Q: What is the target?

A: It is bacterial phosphoribosyl-AMP cyclohydrolase, an enzyme of histidine biosynthesis. The designs are minibinders of 63 residues.

Q: The target's sequence is: MKNEKSGQPANWTTEEQPTPKFDANGLIPAIVQDAVTQDVLTLAYMNAESLAKTLASGETWFFSRSRQELWHKGATSGNTQKVVEIRCDCDADALLVLVQPNGPACHTGAQTCFYRTLDNRPTGKPSNWKTVRLENRPTGKPNN

The starting binder is: NSISEKERKEMIKEVRRELEQSSSENLKRAYIFLIILLKNELIDLRQYKRLMKIFEEYKRAAQ

Folding the sequences together gives this model.
């Protein structure tokens, strides 16, 4: 009996999955986002092992650059993050990890780690950013 | 702890058998990722053994 071989939408296959590109230190940045609120919760790093554990467990595991060790988010606090989906960026050198958080994402107790503005303005009050372009000047100024 | 080409091919066959036998979607994702790591020479022998042991633990926990 001949089975259909082509024309079917691909489901769970090994074909054409992206290869995450780890940097020179074996790390890939991971943006963690709340799958429901769409809040960006944290930026963390994974190595091959922590990403493998994330996939197998369904909860986020990171690599701590400061402690040089694997880290199960929320293992002690209970503030774990259930994985909903993992995406690569177009170059596969960064990850977007969509999660359902079980509690605050930041070690400070905040819902996200991104609550301080760089210019120390309150969040949600946009400033009037101005674009400044430097004049194109010839680079052939005499050195001597 | 480097992996020879012969060893890598045998490891990929081993992982494919585990992938085919798995009923856990999480483990399927993990085994597929491990195949990708092996094909692209992104892990060494020690890392491979450690990951396979970890996946076996999750496999038993799912039963």
């Amino acid at each position: 009996m001949k089975n259909e071989k082509s024309g079917q939408p691909a489901n769970w296959t090994t074909e054409e999955q992206p290869t995450p590109k780890f940097d020179a230190n074996g790390l890939i940045p991971a943006i963690v986002q709340d799958a429901v609120t769409q809040d960006v919760l944290t930026l963390a790093y994974m190595n091959a092992e922590s990403l493998a554990k994330t996939l197998a467990s369904g909860e986020t595991w990171f690599f701590s650059r400061s402690r040089q060790e694997l880290w199960h988010k929320g293992a002690t606090s209970g503030n774990t993050q259930k994985v909903v989906e993992i995406r690569c960026d177009c170059d596969a050198d960064a990850l977007l990890v969509l999660v359902q958080p079980n509690g605050p994402a930041c070690h400070t107790g905040a819902q996200t780690c991104f609550y301080r503005t760089l210019d120390n303005r309150p969040t949600g009050k946009p400033s009037n950013w101005k674009t400044v372009r430097l004049e194109n000047r010839p680079t052939g100024k005499p050195n001597n | 702890n480097s992996i020879s080409e012969k060893e890598r091919k045998e490891m990929i066959k081993e992982v494919r058998r585990e992938l085919e036998q798995s009923s856990s979607e999480n483990l399927k994702r993990a085994y597929i990722f491990l195949i990708i790591l092996l094909k692209n020479e992104l892990i060494d022998l020690r890392q491979y053994k450690r990951l396979m042991k970890i996946f076996e633990e999750y496999k038993r926990a799912a039963q």

Where do they meet?

A: The site combines a helical stretch of the target, from A48 to S57, with loop residues between W12 and F22. The binder faces it mainly with its second and third helices. All structures and outcomes here are computed predictions of binding, not measurements. Each trial edits the current lead, initially the starting binder, and is compared with it.

Q: The first trial is R16Y+F33M. What happens?

A: Predicted affinity falls sharply. In the starting design, F33 on binder helix 2 nestles among the target's P20, A48, L51, A52 and L55, while R16 on helix 1 only grazes the target's T14. The variant cannot be placed reliably, so its contacts are unknown. Flexible methionine may fill that nonpolar hollow less well than a flat ring, though the tyrosine could share the blame.

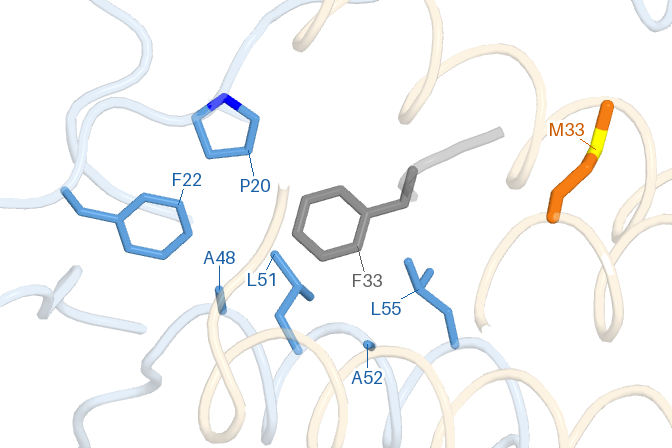
F33M is overlaid on the earlier pose near the target's P20, F22, A48, L51, A52 and L55, with the old side chain gray, the new one orange and target residues blue. Only one of the repeated predictions is pictured each time, with dashes for its possible hydrogen bonds; only those that persist from model to model count as bonds in the text.

Q: What does R16K+L42F do?

A: The modelled interaction gets weaker. Lysine gives up R16's faint contact with the target's T14. In the binder's loop, L42 rests against the target's F22, and phenylalanine reaches T19 as well. However, the binder's N40 loses its hydrogen bond and packing with T19, and its F33 loses the target's A48. The larger ring may be crowding out a useful neighbor, but this pair does not separate the edits.

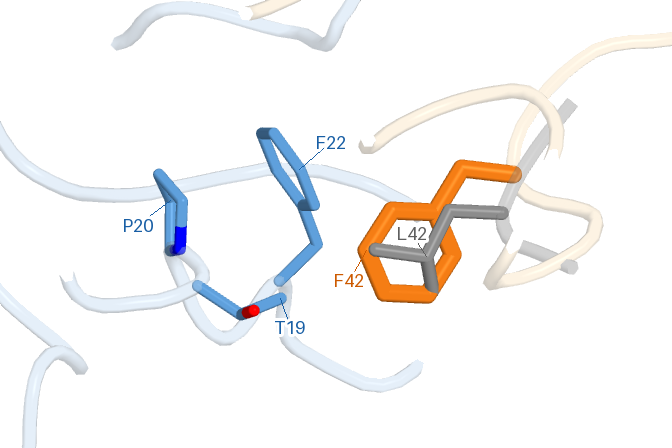
L42F is shown beside the target's T19, P20 and F22.

Q: How about F33P+R50T?

A: That pair is predicted to be very damaging, and no dependable binding arrangement emerges. Proline removes the ring from the target's hollow and tends to disrupt a helix. On binder helix 3, threonine lacks the reach and charge behind R50's salt bridge to the target's E49. Either loss could matter.

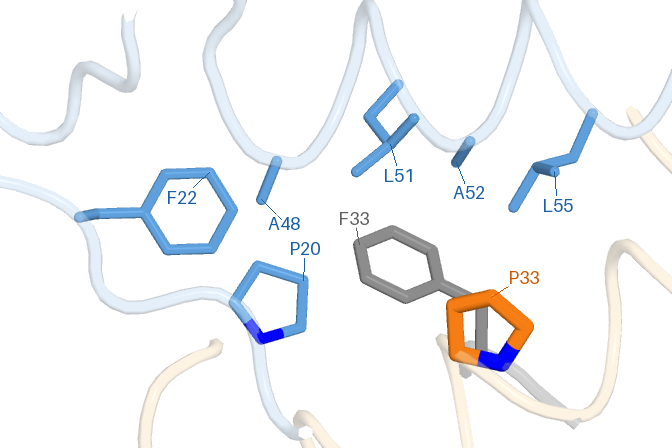
F33P is superimposed on the earlier pose, with the target's P20, F22, A48, L51, A52 and L55.

Q: What comes of Q21E?

A: It is predicted to be harmless, with no gain either. Neither glutamine nor glutamate at this helix 1 position makes lasting contact with the target, so the added charge presumably has little to act on. The current lead stays.

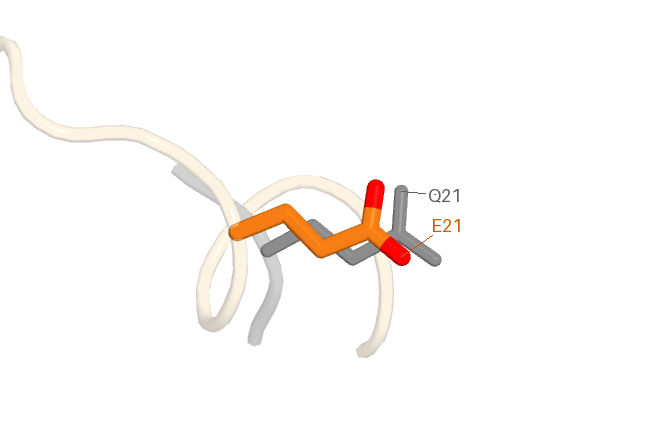
Q21E is shown with no target residue close enough to draw.

Q: And F55Y?

A: The variant is predicted to bind more weakly. The binder's F55, on helix 3, lies against the target's A52 and A56, and tyrosine keeps the same partners, so the contacts do not explain the drop. One possibility is that the added hydroxyl is poorly accommodated beside alanine methyl groups, which cannot hydrogen-bond to it.

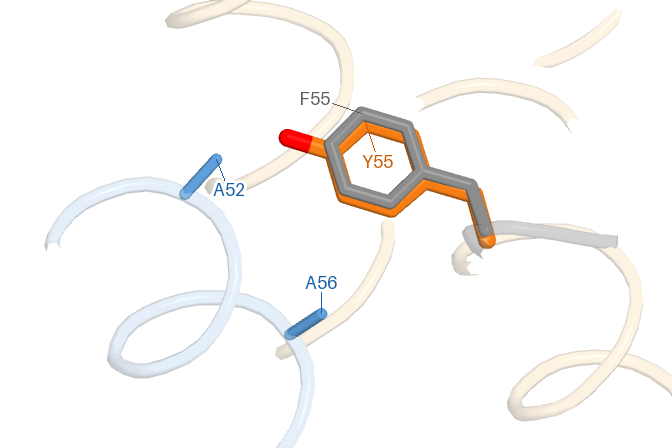
F55Y appears next to the target's A52 and A56.

Q: How does I36V+Y58F fare?

A: Predicted affinity falls. On binder helix 2, valine still meets the target's T19, as isoleucine does. On helix 3, phenylalanine keeps tyrosine's contacts with the target's A56 and S57. Elsewhere, the binder's R29 loses touch with the target's W12. Each edit trims a side chain, by a methyl group or a hydroxyl, so the fit may loosen, but neither can be singled out.

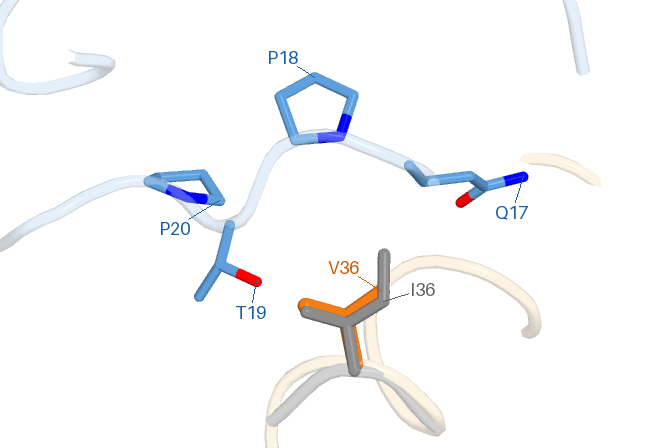
I36V is drawn with the target's Q17, P18, T19 and P20.

Q: What about F33R+R50V?

A: The modelled interaction gets far weaker, and the complex has no trustworthy pose. Arginine would bring a charge into the nonpolar hollow that the binder's F33 fills, and valine cannot keep R50's salt bridge with the target's E49. Methionine, proline and arginine at 33 all accompany large predicted losses. That suggests the ring matters, although each comes with a second edit.

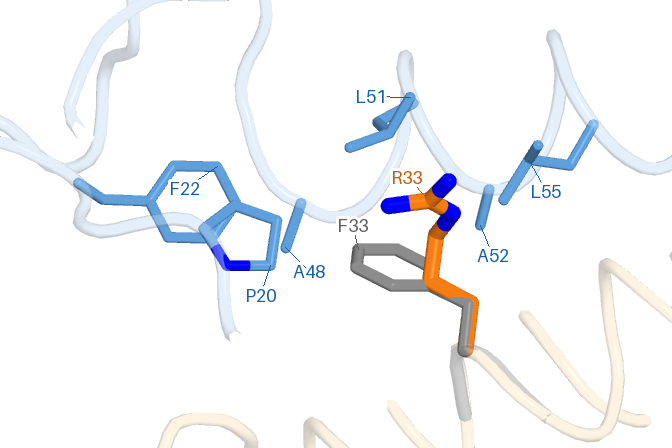
F33R is laid onto the earlier pose among the target's P20, F22, A48, L51, A52 and L55.

Q: What happens with I32L?

A: Predicted affinity rises. Isoleucine at this position on binder helix 2 touches the target's W12 and T14. Leucine keeps both and adds T13 and Q17. The two side chains are the same size, but leucine branches farther from the backbone, which seems to spread it better along the target's loop. It also generally suits helices. The edit stands alone, so it earns the credit, and this variant becomes the current lead.

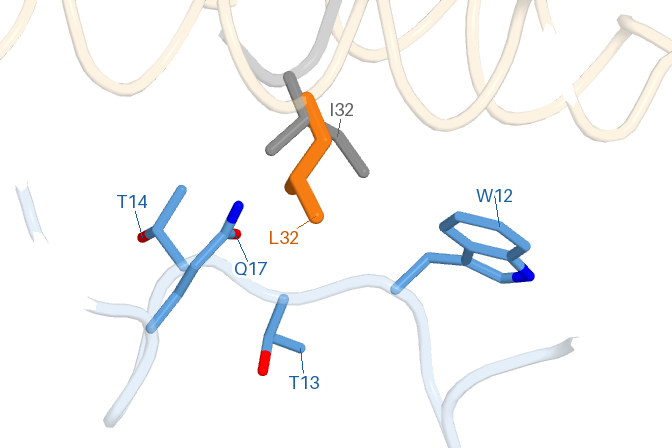
I32L is shown against the target's W12, T13, T14 and Q17.

Q: What does A61M do?

A: Predicted affinity is essentially unchanged. Neither alanine nor the longer methionine, near the end of binder helix 3, settles against the target. The binder's R29 loses contact with the target's L55, at no apparent cost. The edit is not kept.

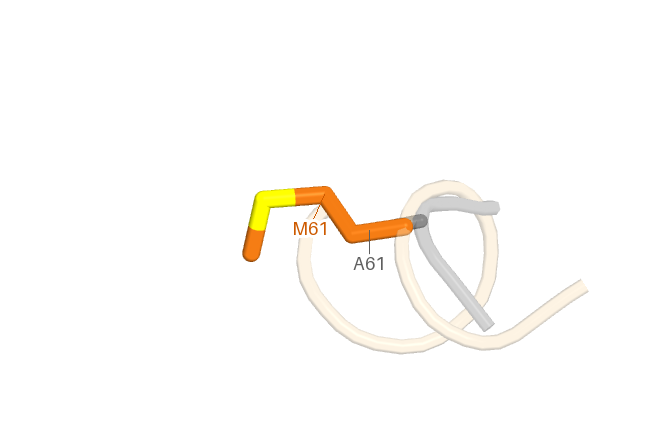
A61M is shown, with no target residue near enough to include.

Q: And K13R+K49R?

A: The pair is predicted to be tolerated, without benefit. These positions, on binder helices 1 and 3, have no regular target partner before or after. Both swaps preserve a positive charge, which probably leaves the surface much as it was. The current lead stands.

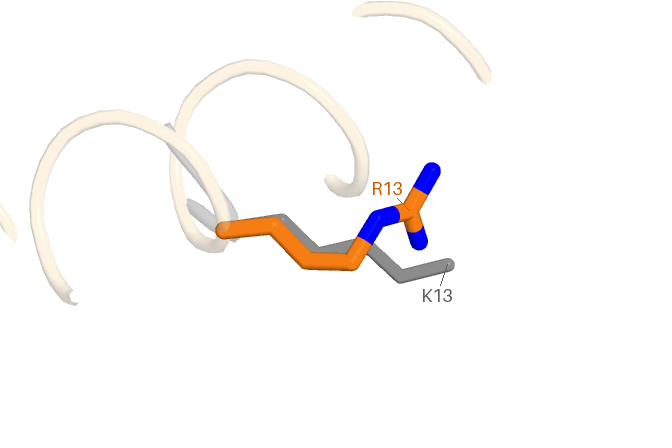
K13R appears without any target residue in drawing range.

Q: How does E5D+R29K turn out?

A: The modelled interaction stays about as strong, so neither edit is adopted. Position 5, on binder helix 1, stays clear of the target with either acid. On helix 2, R29 leans against the target's W12 and L55, and lysine does likewise. The long stalk that both side chains share may matter more here than the type of charged tip.

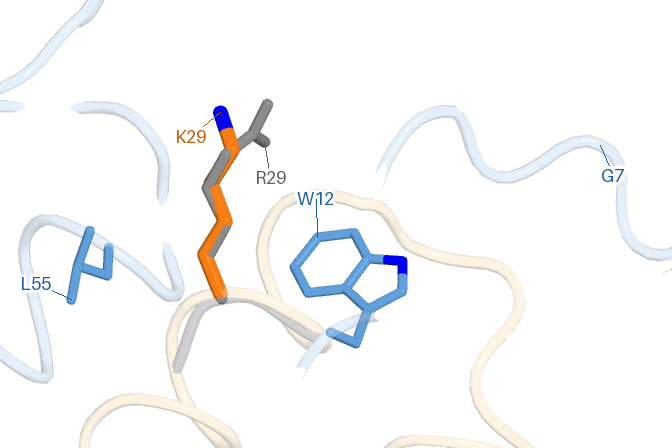
R29K is drawn with the target's G7, W12 and L55.

Q: What about E25L+L32F?

A: Together they are predicted to be harmful. On binder helix 2, E25 only skims the target's Q8 and W12, whereas leucine settles against W12. Phenylalanine at 32 keeps leucine's partners, the target's W12, T13, T14 and Q17. Yet the binder's I35 loses the target's T14, and its R29 loses the target's L55. The bulkier ring may hold the loop away from neighboring side chains, though the edit at 25 could also be responsible.

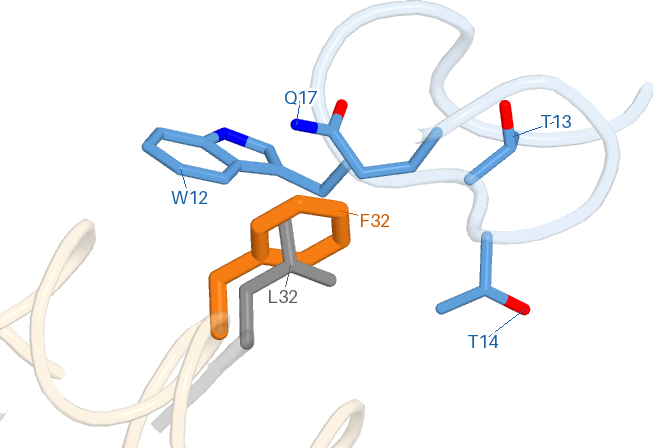
L32F is shown beside the target's W12, T13, T14 and Q17.

Q: What comes of E25A+I36H?

A: This variant is predicted to bind much more weakly. Alanine drops the light contacts of the binder's E25. In the current lead, I36 lies against the target's T14, Q17 and T19, while histidine keeps only T19 and picks up E15. The binder's F33 gains the target's F22, but the binder's L19 loses W12, its I35 loses T14, and its K39 no longer hydrogen-bonds to T14.

A polar ring at 36 plausibly unsettles the target's loop. Since valine there also accompanies a predicted loss, isoleucine looks well fitted, though neither substitution is tested alone.

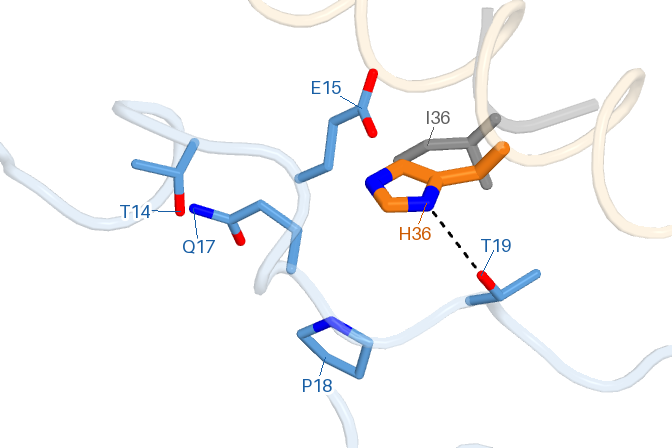
I36H is pictured with the target's T14, E15, Q17, P18 and T19.

Q: How does N40Y fare?

A: Predicted affinity falls. At the end of binder helix 2, N40 both touches the target's T19 and hydrogen-bonds to it. Tyrosine keeps the touch but not the bond, and the binder's L32 loses the target's T14. A short amide seems to place its polar atoms where the threonine can use them, whereas tyrosine carries its hydroxyl much farther out.

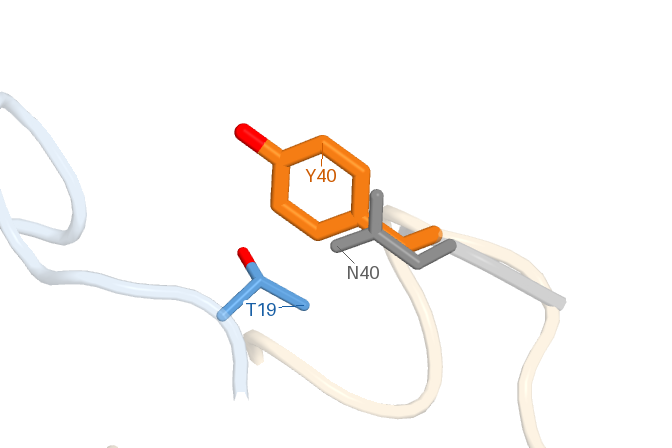
N40Y is shown next to the target's T19.

Q: What does R16K do by itself?

A: Its predicted effect is neutral, and it is not kept. The binder's R16 brushes the target's W12 and T14, and lysine makes no lasting contact. This points to L42F as the likelier cause of the earlier R16K+L42F loss, with the caution that the lead now carries I32L.

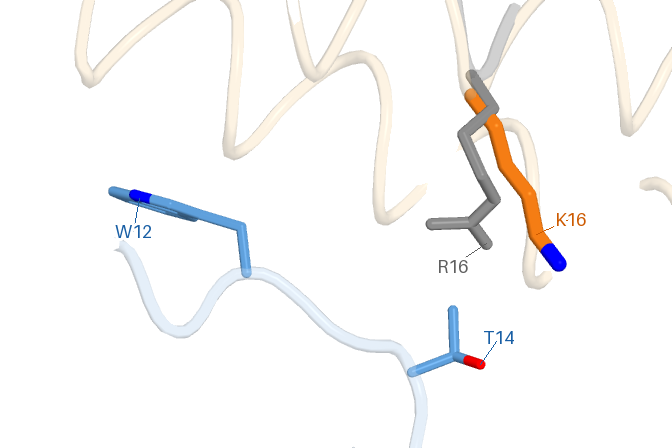
R16K is drawn near the target's W12 and T14.

Q: And K39E+Q47M?

A: The modelled interaction gets stronger. On binder helix 2, K39 hydrogen-bonds to the target's T14. Glutamate also forms such a bond and additionally rests against the threonine, whose hydroxyl can either donate or accept. On helix 3, Q47 has no steady partner, while methionine grazes the target's E49. The binder's R29 loses the target's L55.

The closer fit at T14 is a plausible source of the gain, but neither edit is isolated. Both are carried forward, with I32L, in the current lead.

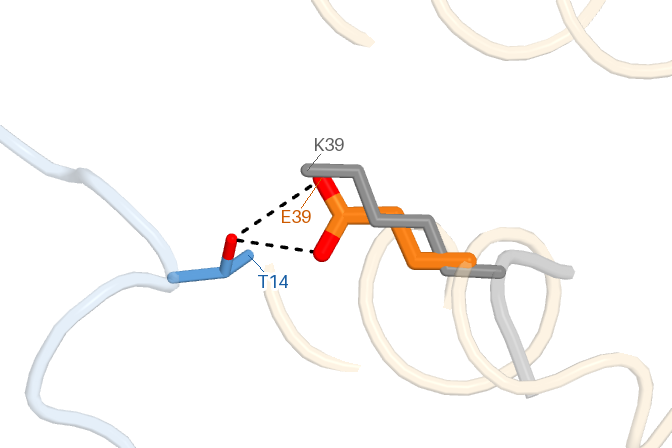
K39E is shown with the target's T14.

Q: What happens with E14K?

A: Predicted affinity holds level. This position on binder helix 1 does not engage the target with either side chain, which probably explains why even a charge reversal makes little difference. The current lead is unchanged.

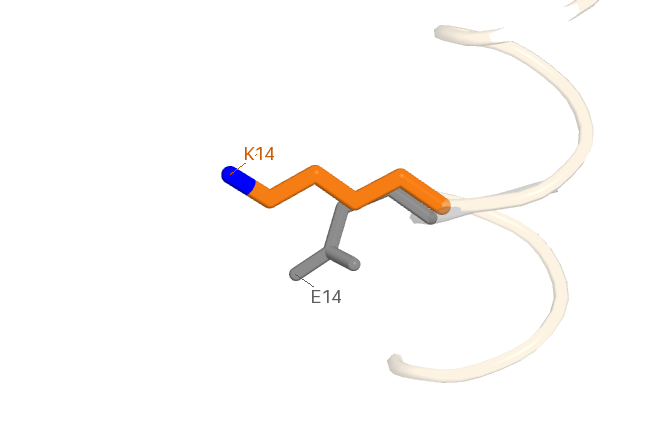
E14K is shown with no target residue close enough to appear.

Q: How about E7Q+Q21E?

A: The pair is predicted to be harmless but no improvement, and is not adopted. It removes one negative charge from binder helix 1 and adds another, and neither position holds a target contact before or after. That agrees with the result for Q21E alone.

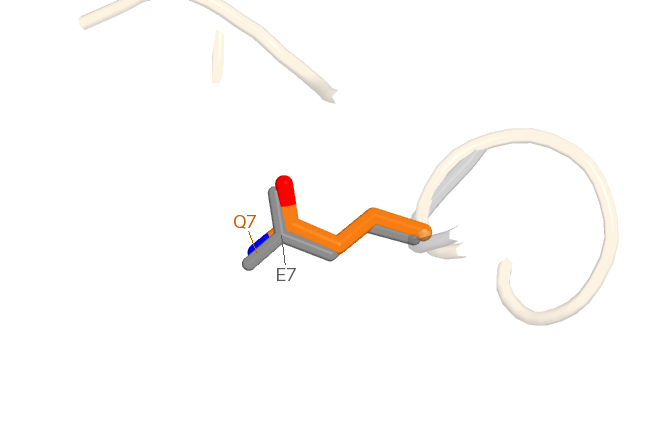
E7Q is pictured with no target residue within drawing distance.

Q: Which design comes out best overall?

A: The one carrying I32L+K39E+Q47M, which is predicted to bind more tightly than the starting binder and has a confidently modelled interface. Its sequence is: NSISEKERKEMIKEVRRELEQSSSENLKRAYLFLIILLENELIDLRMYKRLMKIFEEYKRAAQ

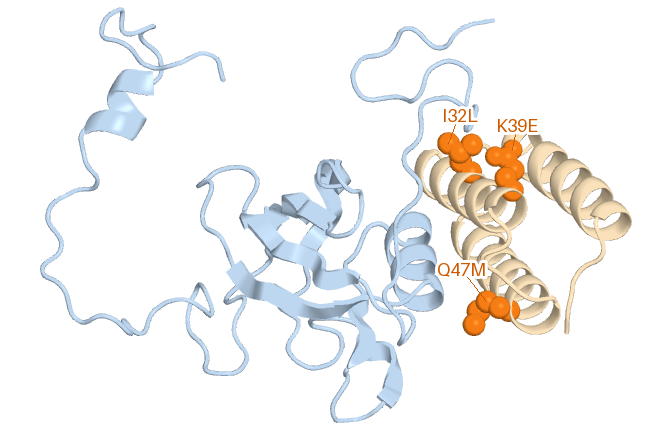
The whole final complex is shown with the target pale blue, the binder pale orange and the side chains that differ from the start as orange spheres.

Q: What does this target want from a binder?

A: The predictions favor a nonpolar center, with the binder's F33 in the hollow formed by the target's P20, A48, L51, A52 and L55. Beside it, the binder's A30, L51, F55 and Y58 cover the target's helix, and phenylalanine is preferred to tyrosine at 55. The binder's R50 supplies a salt bridge to the target's E49, although its value is never isolated.

Along the target's loop, they favor medium-sized aliphatic side chains: leucine at binder position 32 and isoleucine at 36, with arginine or lysine at 29 against the target's W12. The target's T19 suits a short hydrogen-bonding partner, the binder's N40. Its T14 pairs with the binder's E39, which is favored in combination with M47.

The predictions discourage replacing the binder's F33 or I36, or adding aromatic bulk at 32, 40 or 42, though only the case of 40 rests on a lone edit. Changes at binder positions that stay clear of the target, such as 14, 21 and 61, are predicted to be tolerated but to offer little.